Target, a DUF3575 domain-containing protein from Flavobacterium: MKKYIFIFLVFTQVSFAQENNTFNLGKNEIKFDVVSIVALGKIHVSYERFLGDDFSIGISGNFNQSKSREEDFERGKNRTLEEYQIIPFVRYSLSKSQIRYYFVEVFVSANQGKYRELERLLDQNNNGYYEAVQKDYSDYAIGAAVGHKFYIKEKLGIDIFVGMGKNLFSNGESPDIIPRVGVNIGYRF

Starting design, a 63-residue minibinder: SIYIALYKIILEIAKENPDTEEGKIVGPLMLKQFEIVIKYMMEQNGGLSEEDREAFKEIFEEQ

Structure prediction before any mutation:
């Protein structure tokens, strides 16, 4: 009898903990991507709003801060230099837990930067020559990602995401592919 | 590098047999997507550091 009461109490506590976690979780989260800043010199910040148990919506901003990437572009080492992205997204949780779950994401990236192309120019004798010219691009990508998220003390979120998008209007100007890979550390409130 | 650390984390996620059906699907998918994105970044000048490029080149050639 005591053994069955203990098992019942433990099972009840596990069940309530799973259900009650949704009542204690905030609906908002601000996130910062440590991979972008360390590896790429980019500031990547996100806001996520949770809509019930399964869905969230959010927006990310990605801003180049790397002078070495700018210098590499100026030297002709890269065809493109991304300046910034604005990335609205929707996530769907595939797991029952609200504090440790796998998710899928669909996103759109409005992205802007510079690219290099050769232009034919004329010298003082009307002879043609080619010179690399810097131009601006703007594009929109559609993409998807998958990931895994877990919380420490229901407040600190660690968010591992991997995916990519395809720029819709790339014709030698913008990049063809927009990576979406990183590790967010976030605060849920 | 942090990309190598991230690869190892995703590899652990993919190698574990999680208790959930969705984890058995999503873990390996994260690994495949990571490899695709890294290979794309290896082709881009300035996408990865030279250290990371060489490290991932060796990893992917052994697969």
């Amino acid at each position: 009898m005591k053994k069955y009461i203990f098992i019942f109490l433990v099972f009840t506590q596990v069940s309530f903990a799973q259900e009650n976690n949704t009542f204690n979780l905030g609906k908002n989260e601000i996130k910062f991507d440590v991979v972008s800043i360390v590896a790429l010199g980019k500031i990547h910040v996100s806001y996520e709003r949770f809509l019930g148990d399964d869905f969230s919506i959010g927006i990310s901003g990605n801003f180049n801060q790397s002078k070495s990437r700018e210098e590499d572009f100026e030297r002709g080492k890269n065809r493109t230099l991304e300046e910034y992205q604005i990335i609205p997204f929707v996530r769907y949780s595939l797991s029952k837990s609200q504090i440790r779950y796998y998710f899928v994401e669909v996103f759109v990236s409005a992205n802007q930067g510079k690219y290099r192309e050769l232009e034919r120019l004329l010298d003082q004798n009307n002879n043609g020559y080619y010179e690399a010219v810097q131009k601006d691009y703007s594009d929109y990508a559609i993409g998807a990602a998958v990931g895994h998220k877990f919380y420490i003390k229901e407040k600190l979120g660690i968010d591992i995401f991997v995916g990519m998008g395809k720029n819709l209007f790339s014709n030698g100007e913008s990049p063809d592919i927009i990576p979406r890979v990183g590790v967010n550390i976030g605060y849920r409130f | 590098s942090i990309y190598i650390a991230l690869y190892k984390i995703i590899l652990e996620i993919a190698k574990e047999n999680p208790d959930t059906e969705e984890g058995k699907i999503v873990g390996p998918l994260m690994l495949k997507q990571f490899e695709i994105v890294i290979k794309y970044m290896m082709e881009q000048n300035g996408g990865l550091s030279e250290e990371d490029r060489e490290a991932f080149k060796e990893i992917f050639e052994e697969q």

The site was largely hydrophobic. The binder's first helix lay against a helical patch of the target (Val34, Val35, Val38, Ala39, Leu40). Its second crossed the target's strands from Tyr102 and Val146 to Val162, Met164 and Val181, with polar contacts in the loops at the margins. All structures and changes in binding described here came from computation, not experiment.

## Variant 1: G23N and V26M

In the binder's second helix, Gly23 grazed target Tyr102 and Val26 rested against it. The pair was predicted to help binding, and the variant became the current lead. Asn23 hydrogen-bonded to target Ser95 and the Leu94 backbone, while Met26 spanned Leu94, Tyr102 and Val146. Both longer side chains probably filled unused space, although their contributions could not be separated.

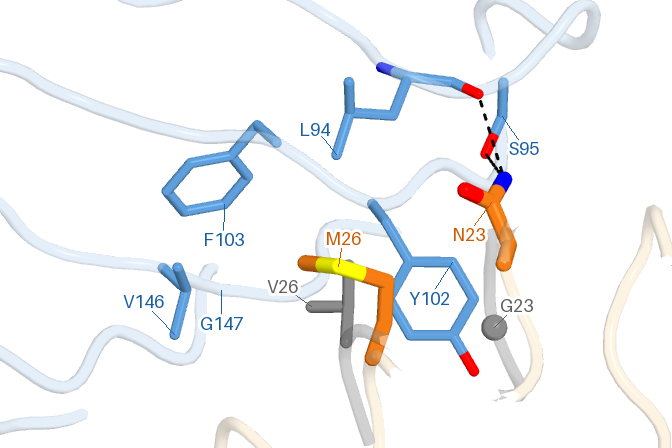
G23N and V26M near target Leu94, Ser95, Tyr102 and Val146, with old side chains gray, new ones orange and target residues blue. These views use one predicted model apiece and draw its polar contacts as dashes; the description keeps to bonds found in a majority of the models.

## Variant 2: Q33A

Binder Gln33, midway along the second helix, lay against target Val162 and Gly163. Introducing Q33A was expected to weaken binding. Alanine kept Val162 but no longer reached Gly163, suggesting that the longer side chain supplied useful packing.

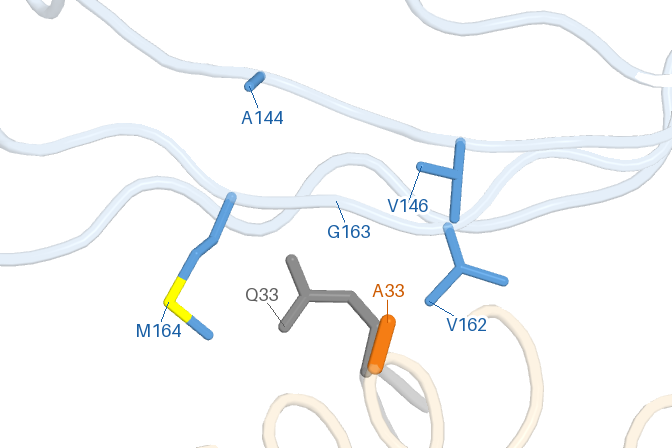
Q33A near target Val146, Val162 and Gly163.

## Variant 3: I10F and G46K

Binder Ile10, in the first helix, skimmed target Ile160 and Val162, and the backbone of loop residue Gly46 hydrogen-bonded to target Arg69 and Asn78. In silico, the pair lowered affinity sharply. No reliable binding mode emerged. Crowding by phenylalanine or a positive charge near Arg69 could have been responsible.

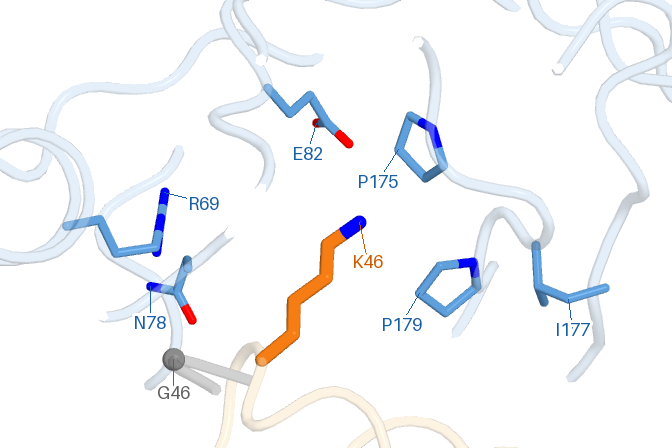
G46K near target Arg69, Asn78 and Glu82.

## Variant 4: Y3N

Tyr3, early in the binder's first helix, contacted target Val35 and Ala39. With Y3N, the binder was predicted to be a far looser partner. It could not be placed with confidence, probably because a small polar amide was a poor replacement for a ring on this nonpolar patch.

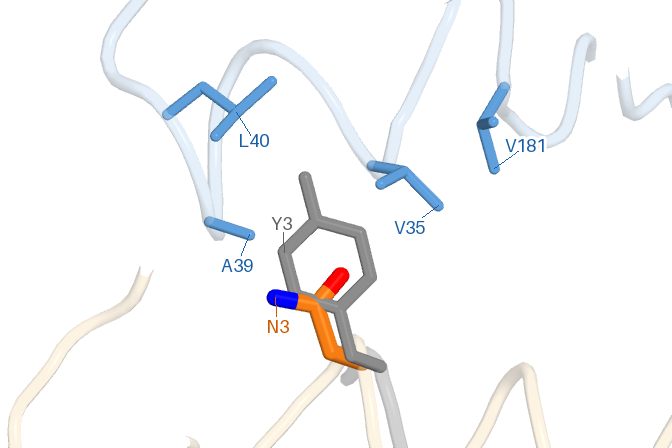
Y3N near target Val35, Ala39 and Leu40.

## Variant 5: V37M

Val37, in the binder's second helix, sat against target Met164 and Val181. V37M appeared to hurt modelled binding severely. The complex had no dependable arrangement, which suggested too little room for a long side chain.

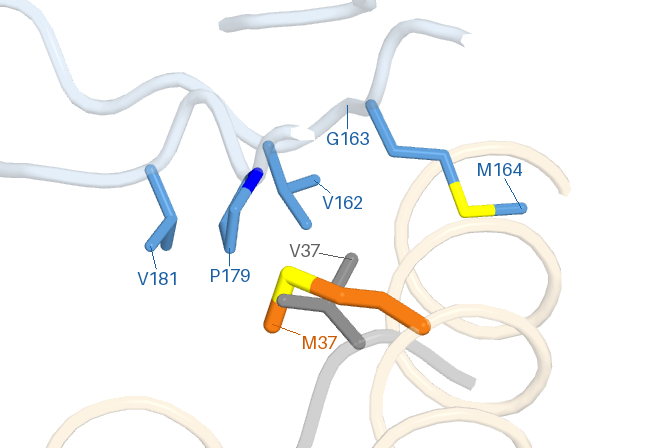
V37M near target Met164, Pro179 and Val181.

## Variant 6: Y40V

Binder Tyr40, late in the second helix, covered target Ile177 and Pro179. Adding Y40V was predicted to make binding much weaker. No convincing pose was obtained. Aromatic rings stack well on proline, and valine was probably too short to provide comparable coverage.

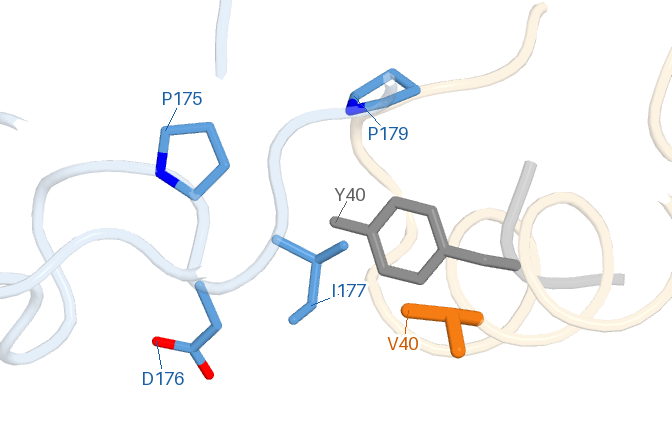
Y40V near target Ile177 and Pro179.

## Variant 7: V37T

Binder Val37, still resting on target Met164 and Val181, was replaced with threonine. The substitution raised computed affinity, and this variant became the current lead. Thr37 kept those contacts, added Pro179 and hydrogen-bonded to the target's Gly163 backbone. Threonine is close to valine in shape, so it probably gained a polar anchor without the bulk of methionine.

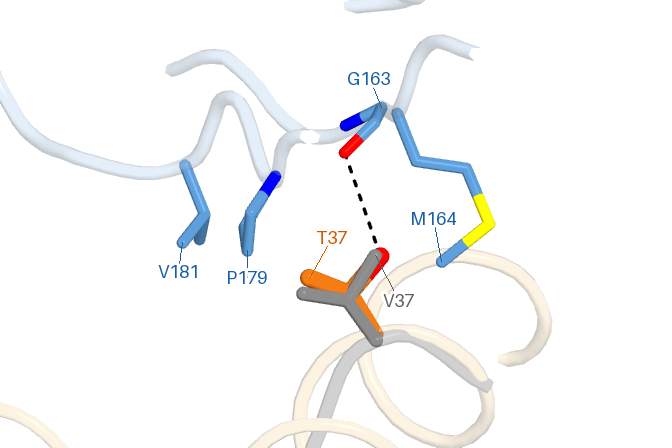
V37T near target Gly163, Met164, Pro179 and Val181.

## Variant 8: Q33I

Binder Gln33 contacted target Val162 and Gly163 in the current lead. Carrying Q33I, the binder was expected to be a much looser partner. Isoleucine touched Val146 and Val162 but lost Gly163, and binder Thr37 lost its hydrogen bond to that residue. As with alanine, glutamine's reach toward Gly163 seemed to be missed, and branching may also have displaced the helix.

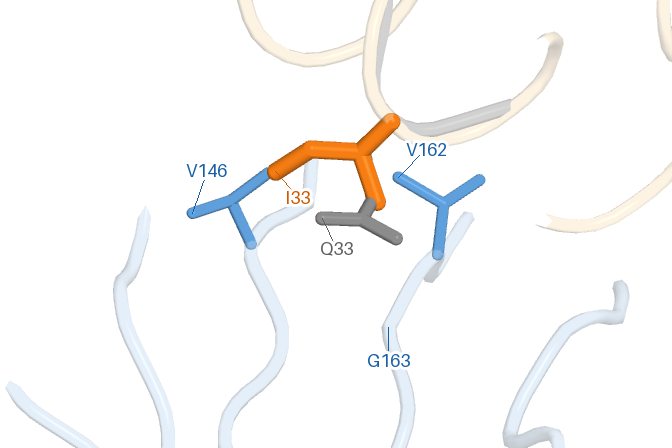
Q33I near target Val146, Val162 and Gly163, with the old binder overlaid on the new pose.

## Variant 9: D19Y and F34Y

Binder loop residue Asp19 hydrogen-bonded to target Ser95, and Phe34, in the second helix, lay on target Val162 and Val181. Together, the substitutions seemed to hurt predicted binding badly. Tyr19 made no persistent contact, Tyr34 kept the same neighbors, and the binder's first helix lost packing. Either the missing hydrogen bond or a hydroxyl among valines may have been costly.

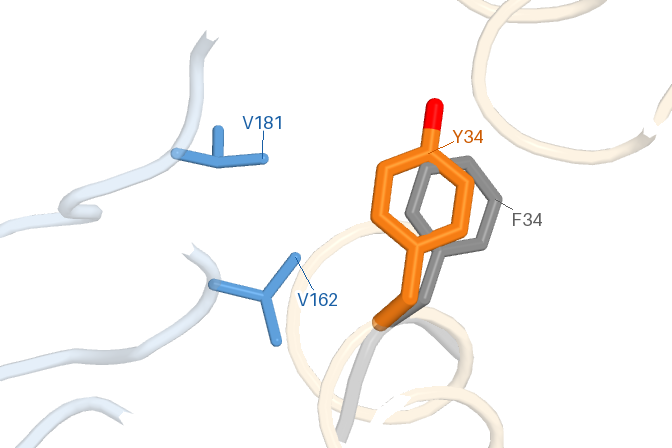
F34Y near target Val162 and Val181, with the old binder overlaid on the new pose.

## Variant 10: M26Y

Binder Met26 bridged target Leu94, Tyr102 and Val146. Introducing M26Y was expected to weaken binding greatly. Tyrosine lost Val146, and binder Asp19 and Asn23 lost hydrogen bonds to the target loop, although Glu22 formed new ones. The rigid ring probably could not follow the surface as methionine had.

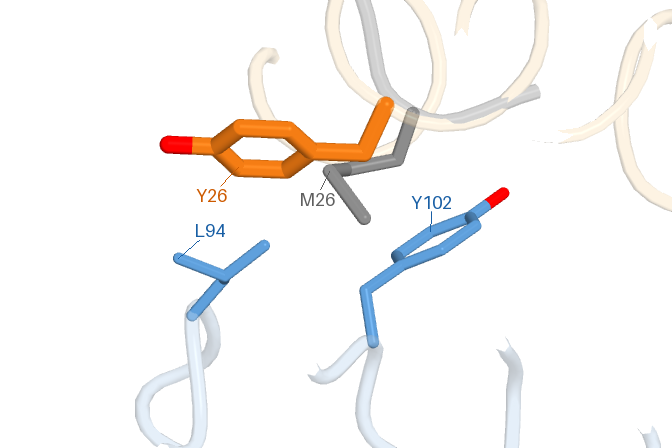
M26Y near target Leu94 and Tyr102, with the old binder overlaid on the new pose.

## Variant 11: I2L and P18D

Binder Ile2 nestled among target Val34, Val35, Val38 and Ala39, whereas loop residue Pro18 had no lasting contact. In silico, affinity fell steeply. Leu2 retained only Val35 and Val38, and Asp18 remained unengaged. Leucine may have fitted less well, or losing proline may have loosened the binder loop, since nearby Asp19 and Asn23 lost hydrogen bonds.

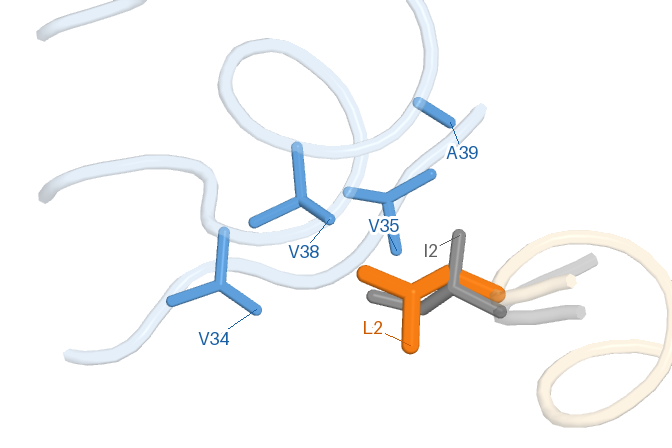
I2L near target Val34, Val35, Val38 and Ala39.

## Variant 12: Y3F

Binder Tyr3 lay against target Val35 and Ala39. Y3F was predicted to make the binder a tighter partner, and it was carried forward in the current lead. Phe3 additionally reached target Leu40 and Val181, and binder Met41 also met Leu40. Removing the hydroxyl probably let the ring settle into nonpolar surroundings, consistent with the poor showing of asparagine.

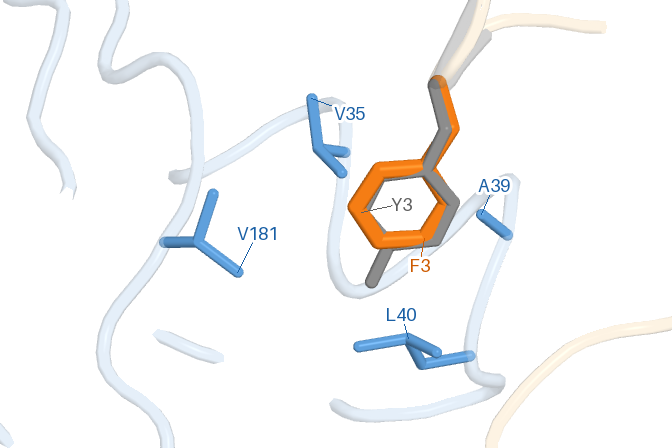
Y3F near target Val35, Ala39, Leu40 and Val181, with the old binder overlaid on the new pose.

## Variant 13: E22L

Glu22, early in the binder's second helix, had no stable target contact in the current lead. E22L appeared to do essentially nothing to predicted binding and was not retained. Leucine met target Leu94, Ser95 and Tyr102, but the salt bridge from binder Glu16 to target Arg100 disappeared, as did hydrogen bonds from Asp19 and Asn23. The gains and losses may have cancelled.

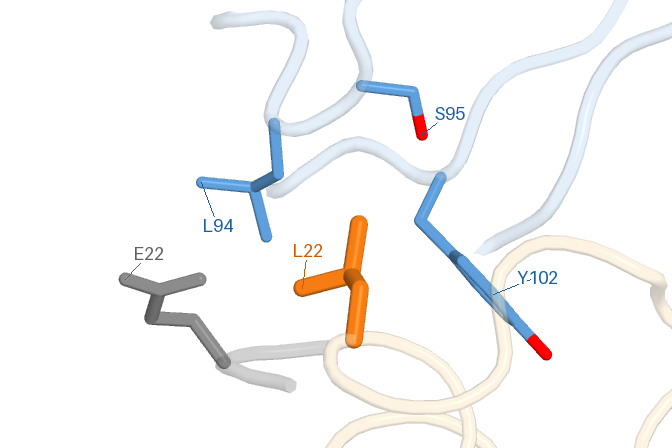
E22L near target Leu94, Ser95 and Tyr102, with the old binder overlaid on the new pose.

## Variant 14: G46I

Binder Gly46 now only brushed target Arg69 and Asn78. Adding G46I was predicted to make binding weaker. Isoleucine made marginal contact with target Pro179, and binder Met41 shifted from Leu40 to Val181. The loop may have preferred glycine's flexibility, although the contacts gave no firm explanation.

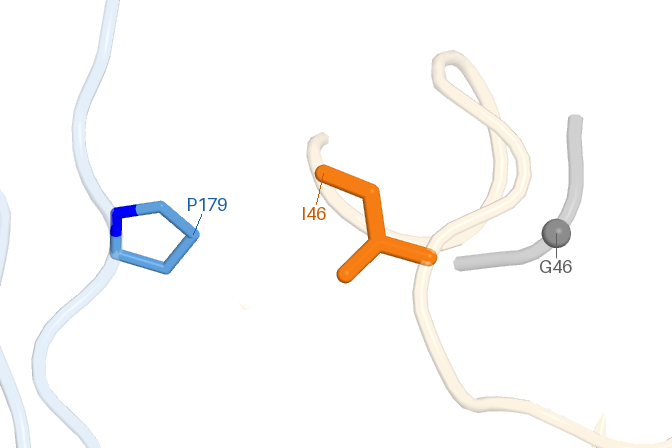
G46I near target Pro179, with the old binder overlaid on the new pose.

## Variant 15: N23Q

Binder Asn23 touched target Leu94 and Tyr102 and hydrogen-bonded to the Leu94 backbone. N23Q lowered computed affinity. Glutamine kept only Tyr102, and binder Asp19 lost its bond to target Ser95. The extra methylene probably moved the amide out of register with the target backbone.

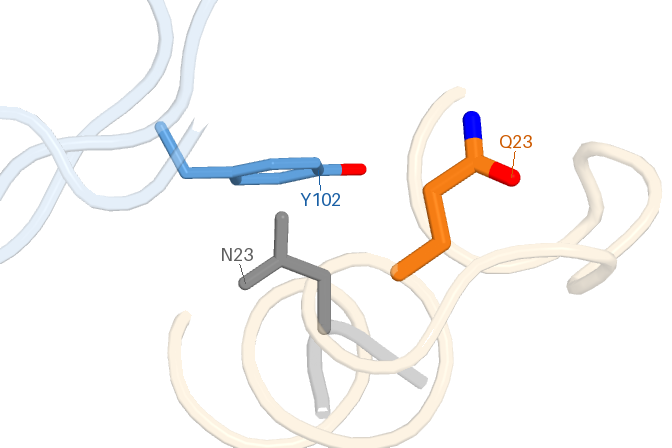
N23Q near target Tyr102, with the old binder overlaid on the new pose.

## Variant 16: E22D

Binder Glu22 still lacked a steady partner on the target. With E22D, the binder was expected to be held more loosely. Aspartate was equally unengaged, and binder Asp19 lost its bond to target Ser95. Because the neutral leucine variant had also lost that bond, aspartate's lower helix propensity was a more plausible cause.

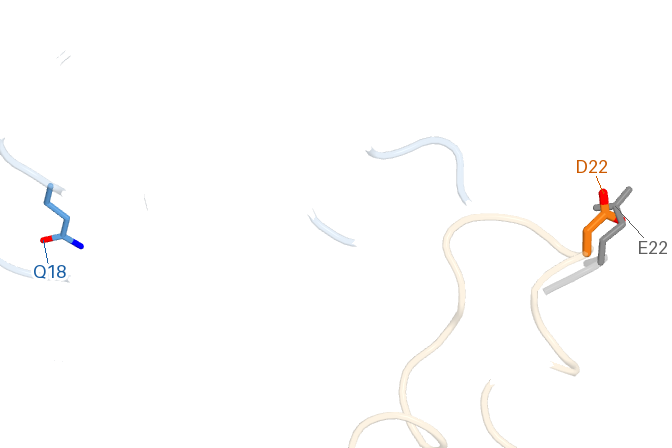
E22D with target Gln18.

## Variant 17: G46I and A55E

Binder Gly46 grazed target Arg69 and Asn78, while Ala55, in the third helix, made no sustained contact. The pair seemed to leave predicted binding about the same and was not kept. Ile46 just reached target Leu40, and Glu55 stayed off the interface. The contacts did not explain why this combination fared better than G46I alone.

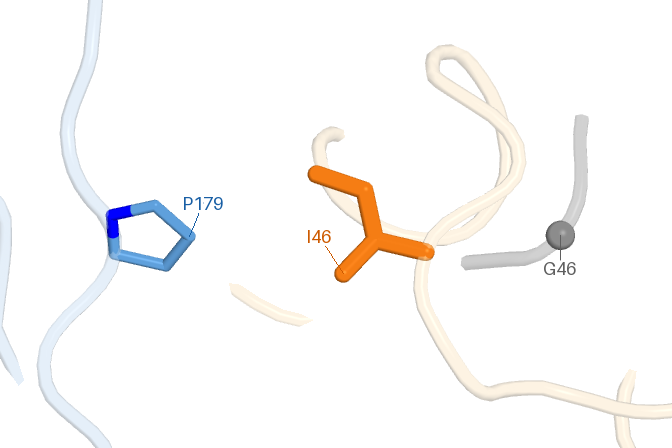
G46I near target Pro179, with the old binder overlaid on the new pose.

## Final design and target preferences

The best design was variant 12, which combined Y3F, G23N, V26M and V37T: SIFIALYKIILEIAKENPDTEENKIMGPLMLKQFEITIKYMMEQNGGLSEEDREAFKEIFEEQ

It was predicted to bind far better than the starting design, with a confidently modelled interface.

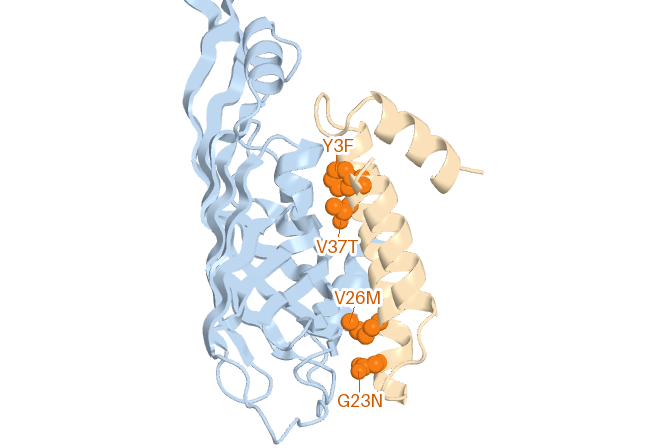
The final complex, with the target pale blue, the binder pale orange and side chains that differ from the start shown as orange spheres.

The predictions favored a closely fitted hydrophobic core. On the binder, this meant phenylalanine at position 3 against the target's helical patch, flexible methionine at 26 across Leu94, Tyr102 and Val146, and tyrosine at 40 over Ile177 and Pro179. Ile2 and Phe34 also contributed packing, but were changed only alongside other residues, so their requirements were less certain.

Polar side chains were favored where their length matched the target backbone: asparagine at binder position 23 for Leu94, glutamine at 33 lying against Gly163, and threonine at 37 hydrogen-bonding to it. Binder Glu16 and Asp19 added peripheral links to target Arg100 and Ser95.

The predictions argued against a small polar residue at binder position 3, a longer amide at 23, a bulky ring at 26, short or branched nonpolar residues at 33, a long side chain at 37 and loss of the ring at 40. Replacing Glu22 or Gly46 brought no predicted gain, even when new contacts formed.